# A minibinder against a bacterial DUF1659 domain-containing protein

A phenylalanine is the only aromatic residue in this site on a bacterial DUF1659 domain-containing protein. It sits on a strand, near an arginine and a helix rich in valine and leucine.

Target sequence: MALQSLPYNSRLILRVQIGVQSGNPVLRNRSFNNVKPNAPDEAVYVVAQTLGNLQKYPVVKVVRTNDEELVEV

Starting minibinder, 85 residues: SDANELVVRLDANGKVLKLRDVPDEDYMRELVIVYEDEKTGKEYVVVLDLSEEEAEEIRKHPVEFGRGLVKLFPGYRVTVRLRKQ

Here is the predicted structure of the unmutated complex.
Amino acid sequence: MALQSLPYNSRLILRVQIGVQSGNPVLRNRSFNNVKPNAPDEAVYVVAQTLGNLQKYPVVKVVRTNDEELVEV
Amino acid sequence: SDANELVVRLDANGKVLKLRDVPDEDYMRELVIVYEDEKTGKEYVVVLDLSEEEAEEIRKHPVEFGRGLVKLFPGYRVTVRLRKQ
Repeated sequence: MALQSLPYNSRLILRVQIGVQSGNPVLRNRSFNNVKPNAPDEAVYVVAQTLGNLQKYPVVKVVRTNDEELVEV
Repeated sequence: SDANELVVRLDANGKVLKLRDVPDEDYMRELVIVYEDEKTGKEYVVVLDLSEEEAEEIRKHPVEFGRGLVKLFPGYRVTVRLRKQ
């Protein structure tokens, strides 16, 4: 049996710190559900960081989830 | 119309090659980033659906946003487009 994995879809989660309340960081997750699967990780990361920086929010975490379709060849 | 989108294009050094600034319009929240390798012409495209607040920040500071992209991902010409979905 020979299998091939094909890119299917990606999602991006951007976690930023938006403030401090009672000494604790206030965090916000922002999800982007329709990221093109062929965009390389570095390009996606740079857009995420630049969005956070423009809004003056420190970026705490960037997560990319990639779906793959498995097909028999 | 066909021309109703914000466009900022920067070379790999952050020099502005094109700026088309348009009036604020409802639903201009699709962000399209094109990275182009200046030597090979290879392109990468990132598309994000923004909130209105996120889109407003880019409309207010389009060159700053584009320069942030160039700084963090050197070696690419960058086109920033903000358009209706």

Every structure and binding outcome described here is predicted by computation, not measured. Each mutant is made from the best binder so far, called the template, and compared with it. Mutations are always in the binder.

## The two binder helices and the sheet

What do aspartate in place of Glu54 and methionine in place of Phe73 do?

Result: The mutant is predicted to bind better and becomes the template. On the binder's first helix, Asp54 keeps the salt bridge to target Arg30 and adds contacts with target Phe32 and Gln55. In a loop, Met73 retains target Glu42 and Val46 but leaves Ala43. Binder Val47 and Asp49 gain backbone hydrogen bonds to target Lys36 and Asn33, which may outweigh losses such as binder Tyr35's hydrogen bond. Neither mutation can be credited alone.

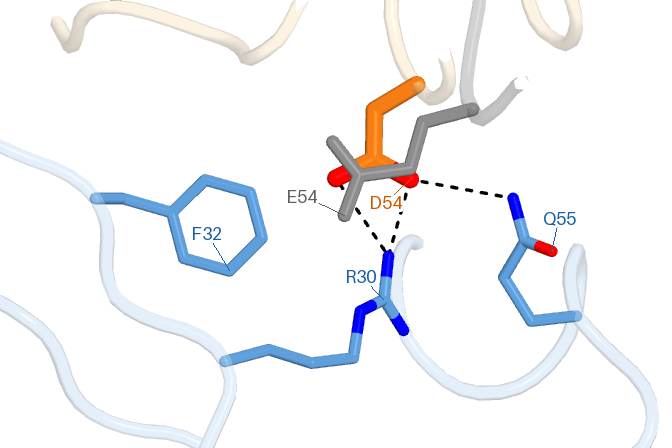
Aspartate (orange) in place of Glu54 (gray), with target Arg30, Phe32 and Gln55 in blue. Each close-up shows one of several predicted models, with close polar atoms joined by dashes; the text goes by what most predictions agree on, which may be fewer bonds.

How does valine fare in place of Ile33?

Result: It is predicted to be neutral, and the template stays. Both side chains reach target Val47 from the third strand, so isoleucine's extra carbon seems dispensable.

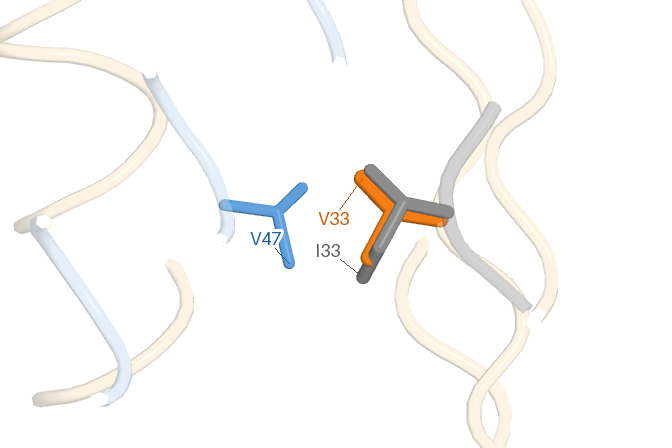
Valine in place of Ile33, beside target Val47.

What follows from tyrosine in place of Leu31 and threonine in place of Leu69?

Result: A large predicted loss rules out the pair. In the template, third-strand Leu31 only grazes the target, while second-helix Leu69 rests on target Val47 and Thr50. The mutant cannot be placed reliably, so crowding by tyrosine and poorer nonpolar packing by threonine are only possibilities.

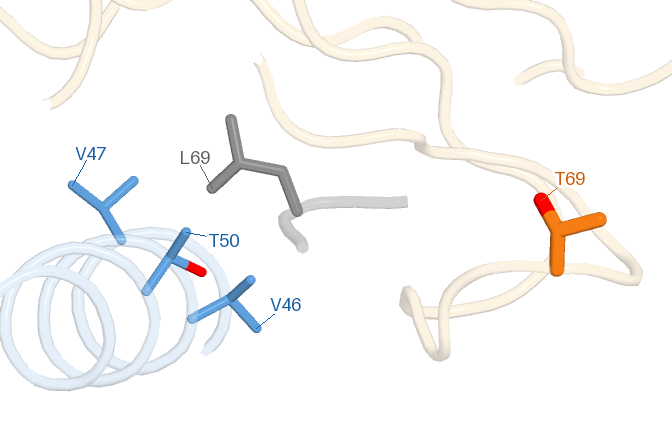
Threonine in place of Leu69, laid onto the template's pose, with target Val46, Val47 and Thr50.

What about glycine in place of Leu48 and glutamate in place of Asp54?

Result: The mutant is predicted to bind far worse and is dropped. No dependable complex emerges. Glycine removes a fourth-strand side chain that meets target Phe32, Val35 and Leu51. Since glutamate bridges to target Arg30 in the starting design, glycine is the likelier cause.

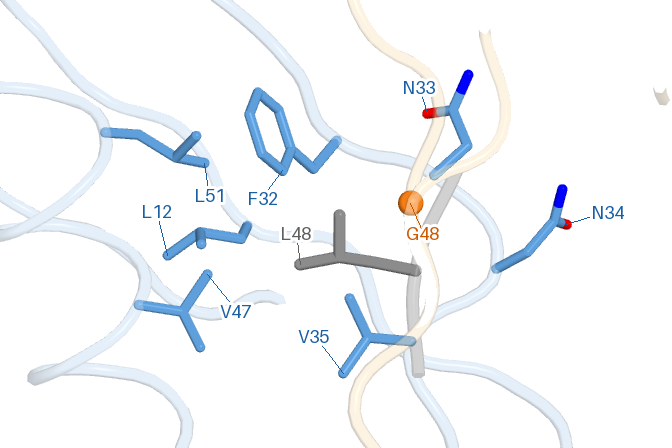
Glycine in place of Leu48, with target residues including Phe32, Val35 and Leu51.

What happens with alanine in place of Met28 and phenylalanine in place of Tyr35?

Result: The modelled interaction gets stronger, and both mutations carry forward. Loop position 28 has no consistent target contact either way. Third-strand Phe35 covers target Ala43, Val46 and Val47, as tyrosine does. Shedding a hydroxyl may suit this nonpolar patch, but the contacts do not settle which mutation helps.

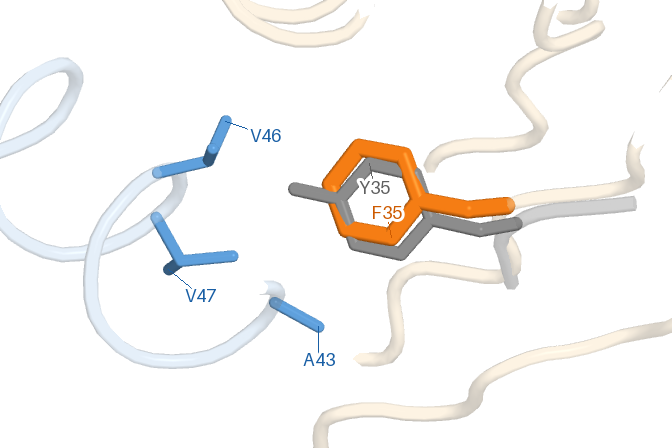
Phenylalanine in place of Tyr35, with target Ala43, Val46 and Val47.

How does valine in place of Ile33 combine with lysine in place of Leu72?

Result: Predicted binding is about the same, so neither is kept. Val33 still meets target Val47. On the second helix, Lys72 retains target Val46, reaches Gln49 and hydrogen-bonds to Thr50, without evident benefit.

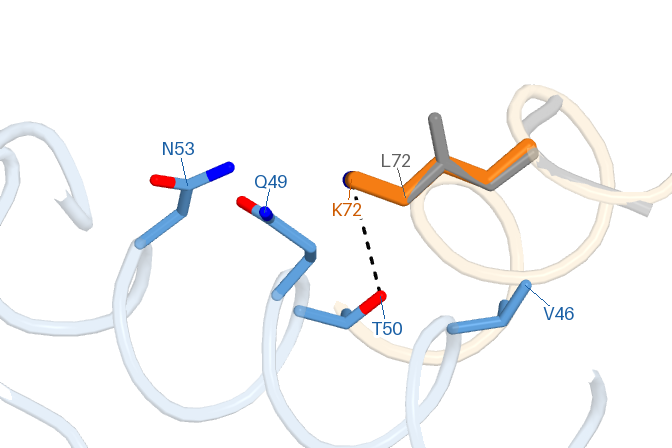
Lysine in place of Leu72, near target Val46, Gln49, Thr50 and Asn53.

## Along the binder's fourth strand

What comes of arginine in place of Tyr44 and glycine in place of Asp54?

Result: The pair is predicted to be strongly deleterious and is discarded. Tyr44 lies against target Pro40 in the template, whereas the mutant has no trustworthy placement. Glycine cannot make aspartate's side-chain bonds to target Arg30 and Gln55 and may loosen the helix, though arginine could also contribute.

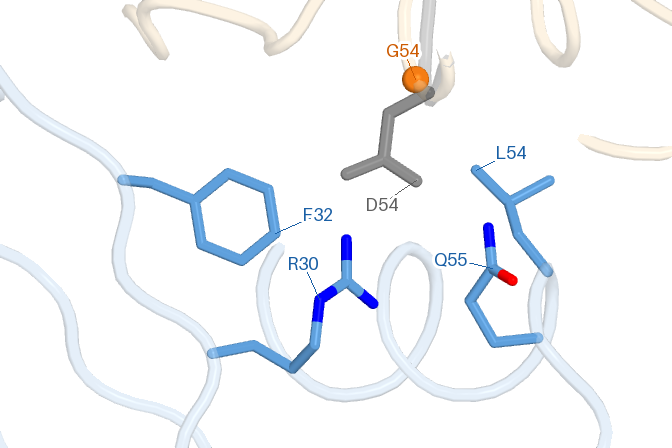
Glycine in place of Asp54, laid onto the template's pose, with target Arg30, Phe32, Leu54 and Gln55.

How do isoleucine in place of Tyr44 and proline in place of Leu48 perform?

Result: The mutant underperforms badly in silico, leaving the template unchanged. Ile44 still touches target Pro40, but Pro48 only brushes the patch that leucine fills. The backbone hydrogen bond from binder Val47 to target Lys36 also disappears. Proline, with its constrained backbone and no amide hydrogen, probably distorts the strand.

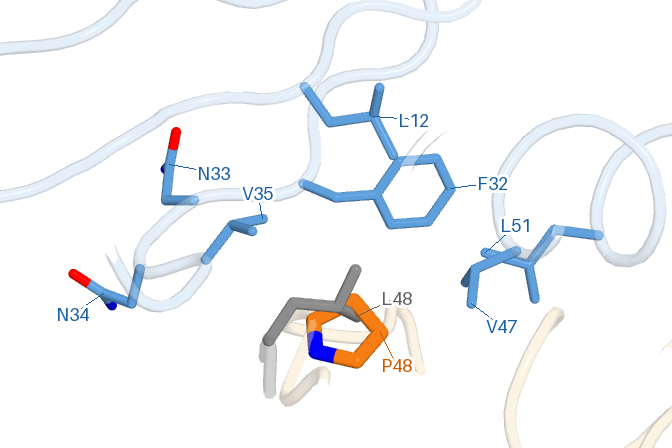
Proline in place of Leu48, with target residues including Phe32, Asn33, Val35 and Leu51.

What does lysine in place of Tyr44 do?

Result: It brings a predicted gain and enters the template. Lysine preserves the contact with target Pro40 and adds a salt bridge to target Glu42, the likely source of the benefit.

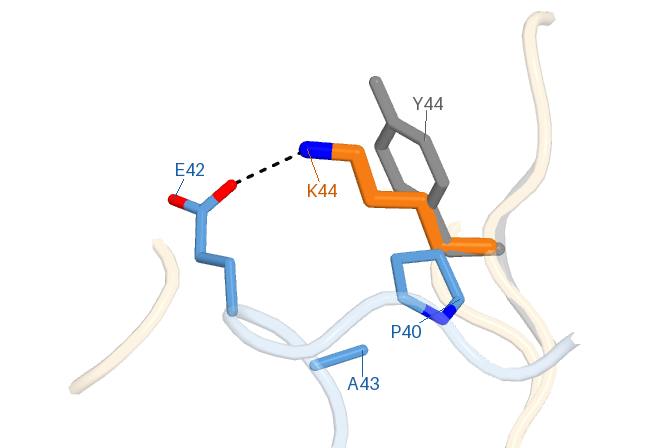
Lysine in place of Tyr44, with target Pro40, Glu42 and Ala43.

What is the effect of isoleucine in place of binder Val47?

Result: The modelled interaction holds level, and valine stays. Both residues touch target Lys36 and share a backbone hydrogen bond with it, which needs no extra side-chain bulk.

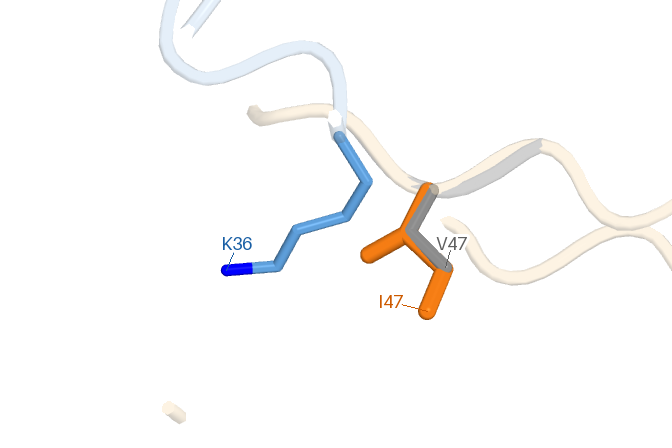
Isoleucine in place of binder Val47, beside target Lys36.

How does threonine do in place of Asp49?

Result: It is neutral in silico and is not adopted. Some packing against target Asn34 goes, but the hydrogen bond to it survives, as does the backbone bond to target Asn33. The negative charge appears unnecessary.

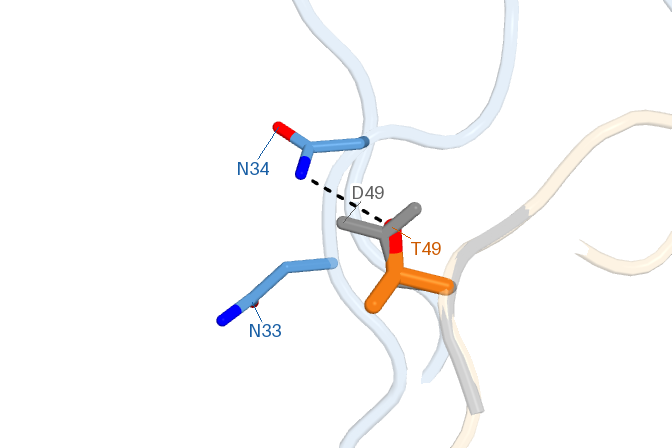
Threonine in place of Asp49, with target Asn33 and Asn34.

## The target's helix and neighbouring loop

What happens with methionine in place of Phe65?

Result: The mutant is predicted to bind about equally well, so Phe65 remains on the second helix. Methionine keeps target Thr50 and Leu51 but loses Leu54, and nearby contacts shift. A flexible nonpolar chain apparently substitutes for the ring.

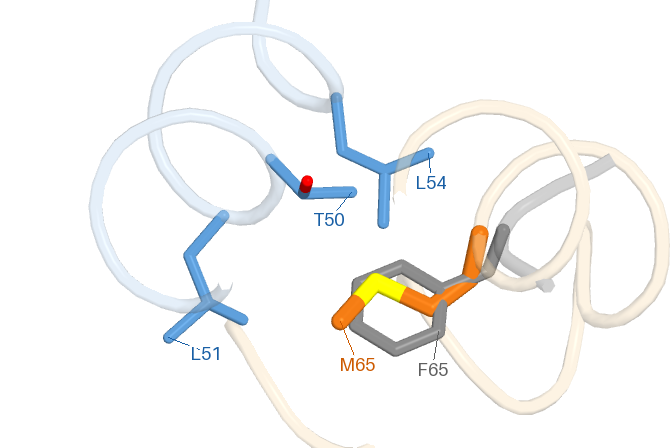
Methionine in place of Phe65, with target Thr50, Leu51 and Leu54.

And asparagine in place of Asp49?

Result: There is no clear predicted change, and the template stands. Asparagine loses the hydrogen bond to target Asn34 but still lies against it. Like aspartate and threonine, it makes the backbone bond to target Asn33, which may matter more.

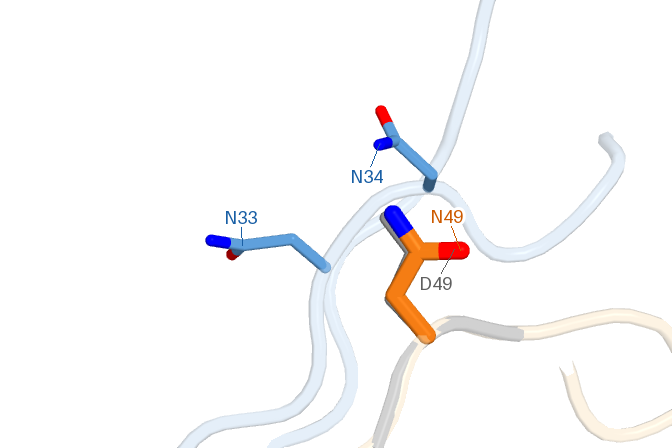
Asparagine in place of Asp49, with target Asn33 and Asn34.

What do arginines in place of Glu57 and Leu72 do?

Result: They are predicted to be neutral together and are set aside. First-helix position 57 trades target Leu54 for Gln55. Arg72 keeps target Val46 and adds Gln49 and a hydrogen bond to Thr50, as lysine does. Such polar contacts may just repay the cost of displacing water.

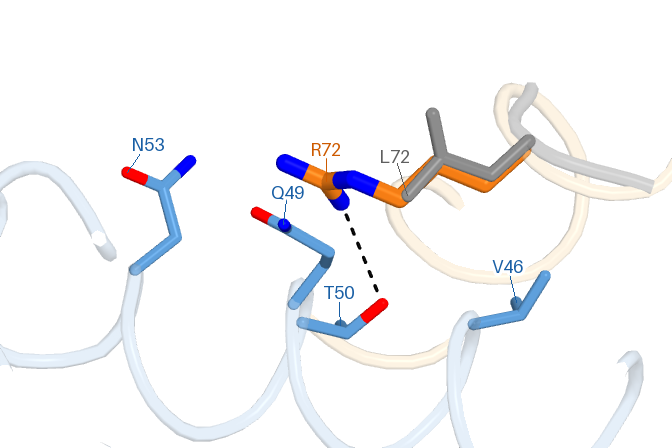
Arginine in place of Leu72, near target Val46, Gln49, Thr50 and Asn53.

## The nonpolar face and its rim

What follows from tyrosine in place of Leu48 and histidine in place of Asp54?

Result: The modelled interaction gets much weaker, and neither is retained. Tyr48 reaches target Leu12 and hydrogen-bonds to the backbone of target Val44, but binder Asp49 loses its backbone bond to target Asn33. His54 contacts target Phe32 and Gln55 without bridging to Arg30. The bulky tyrosine may pry the chains apart, and the missing salt bridge may add to the loss.

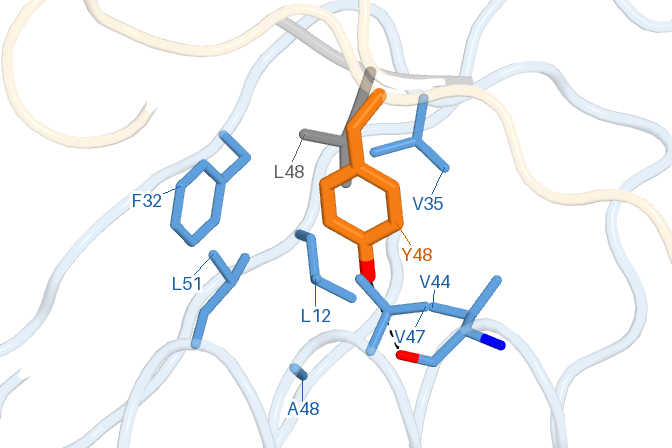
Tyrosine in place of Leu48, with target residues including Leu12, Phe32, Val44 and Leu51.

How do isoleucine in place of Phe65 and histidine in place of Gly68 fare?

Result: The mutant roughly matches the template in silico and does not replace it. Ile65 keeps target Leu54 but gives up Thr50 and Leu51. On the same helix, His68 hydrogen-bonds to target Thr50 and Asn53, where glycine makes almost no contact. The changes may offset each other.

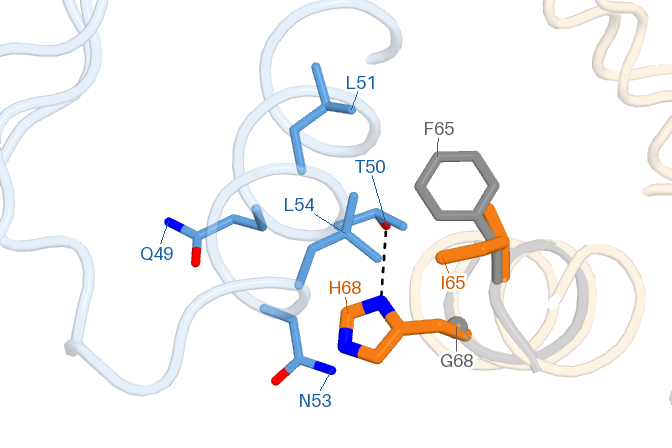
Isoleucine in place of Phe65 and histidine in place of Gly68, with target Gln49, Thr50, Leu51, Asn53 and Leu54.

What about tryptophan in place of Phe35 and lysine in place of binder Val46?

Result: The predicted loss is large, and the pair is rejected. Both template residues cover target Ala43 and Val47, and binder Val46 also meets target Val44. An oversized ring or a buried charge could be responsible, but there is no credible bound structure to tell them apart.

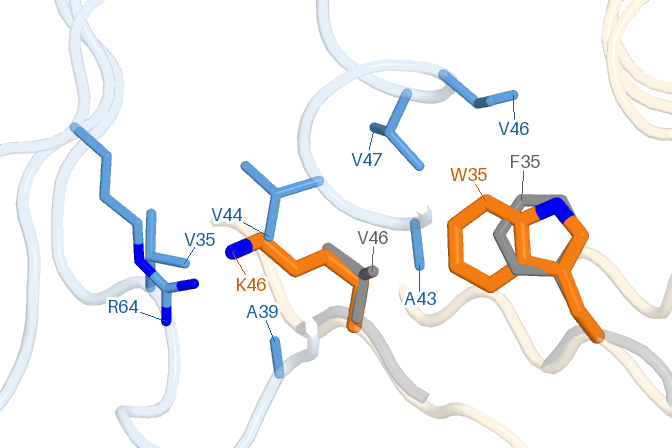
Tryptophan in place of Phe35 and lysine in place of binder Val46, laid onto the template's pose near target Ala43, Val44, Val46 and Val47.

## The whole interface

The best design carries Ala28, Phe35, Lys44, Asp54 and Met73, and is predicted to bind far better than the start.

Its sequence: SDANELVVRLDANGKVLKLRDVPDEDYARELVIVFEDEKTGKEKVVVLDLSEEDAEEIRKHPVEFGRGLVKLMPGYRVTVRLRKQ

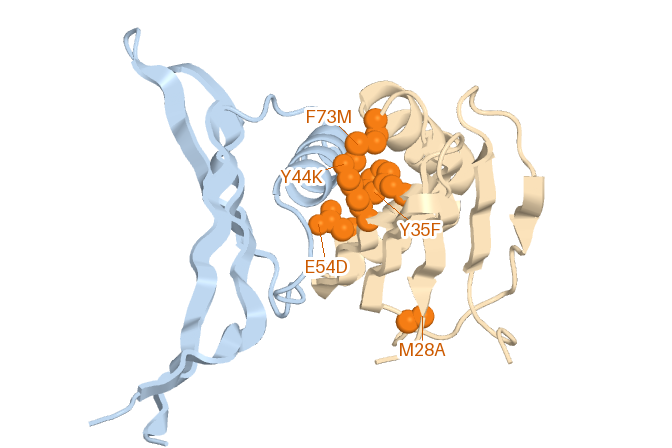
The final complex, with the target pale blue, the binder pale orange and side chains that differ from the start as orange spheres.

The predictions favor nonpolar cover for the target's helix, supplied by binder positions 33, 35, 46, 65, 69 and 73, with leucine at 48 against target Phe32, Val35 and Leu51. Alongside, binder positions 47 and 49 make backbone hydrogen bonds to target Lys36 and Asn33 and tolerate similarly sized side chains. Complementary charges flank this core: binder Lys44 pairs with target Glu42, and binder Asp54 with target Arg30.

Extra polar contacts from binder positions 68 and 72 bring no evident predicted gain. The predictions disfavor glycine, proline or tyrosine at 48, glycine or histidine at 54, and larger rings at 31 or 35 combined with polar residues at 69 or 46. Each of these warnings comes from double mutants, so the blame on any single residue remains an inference.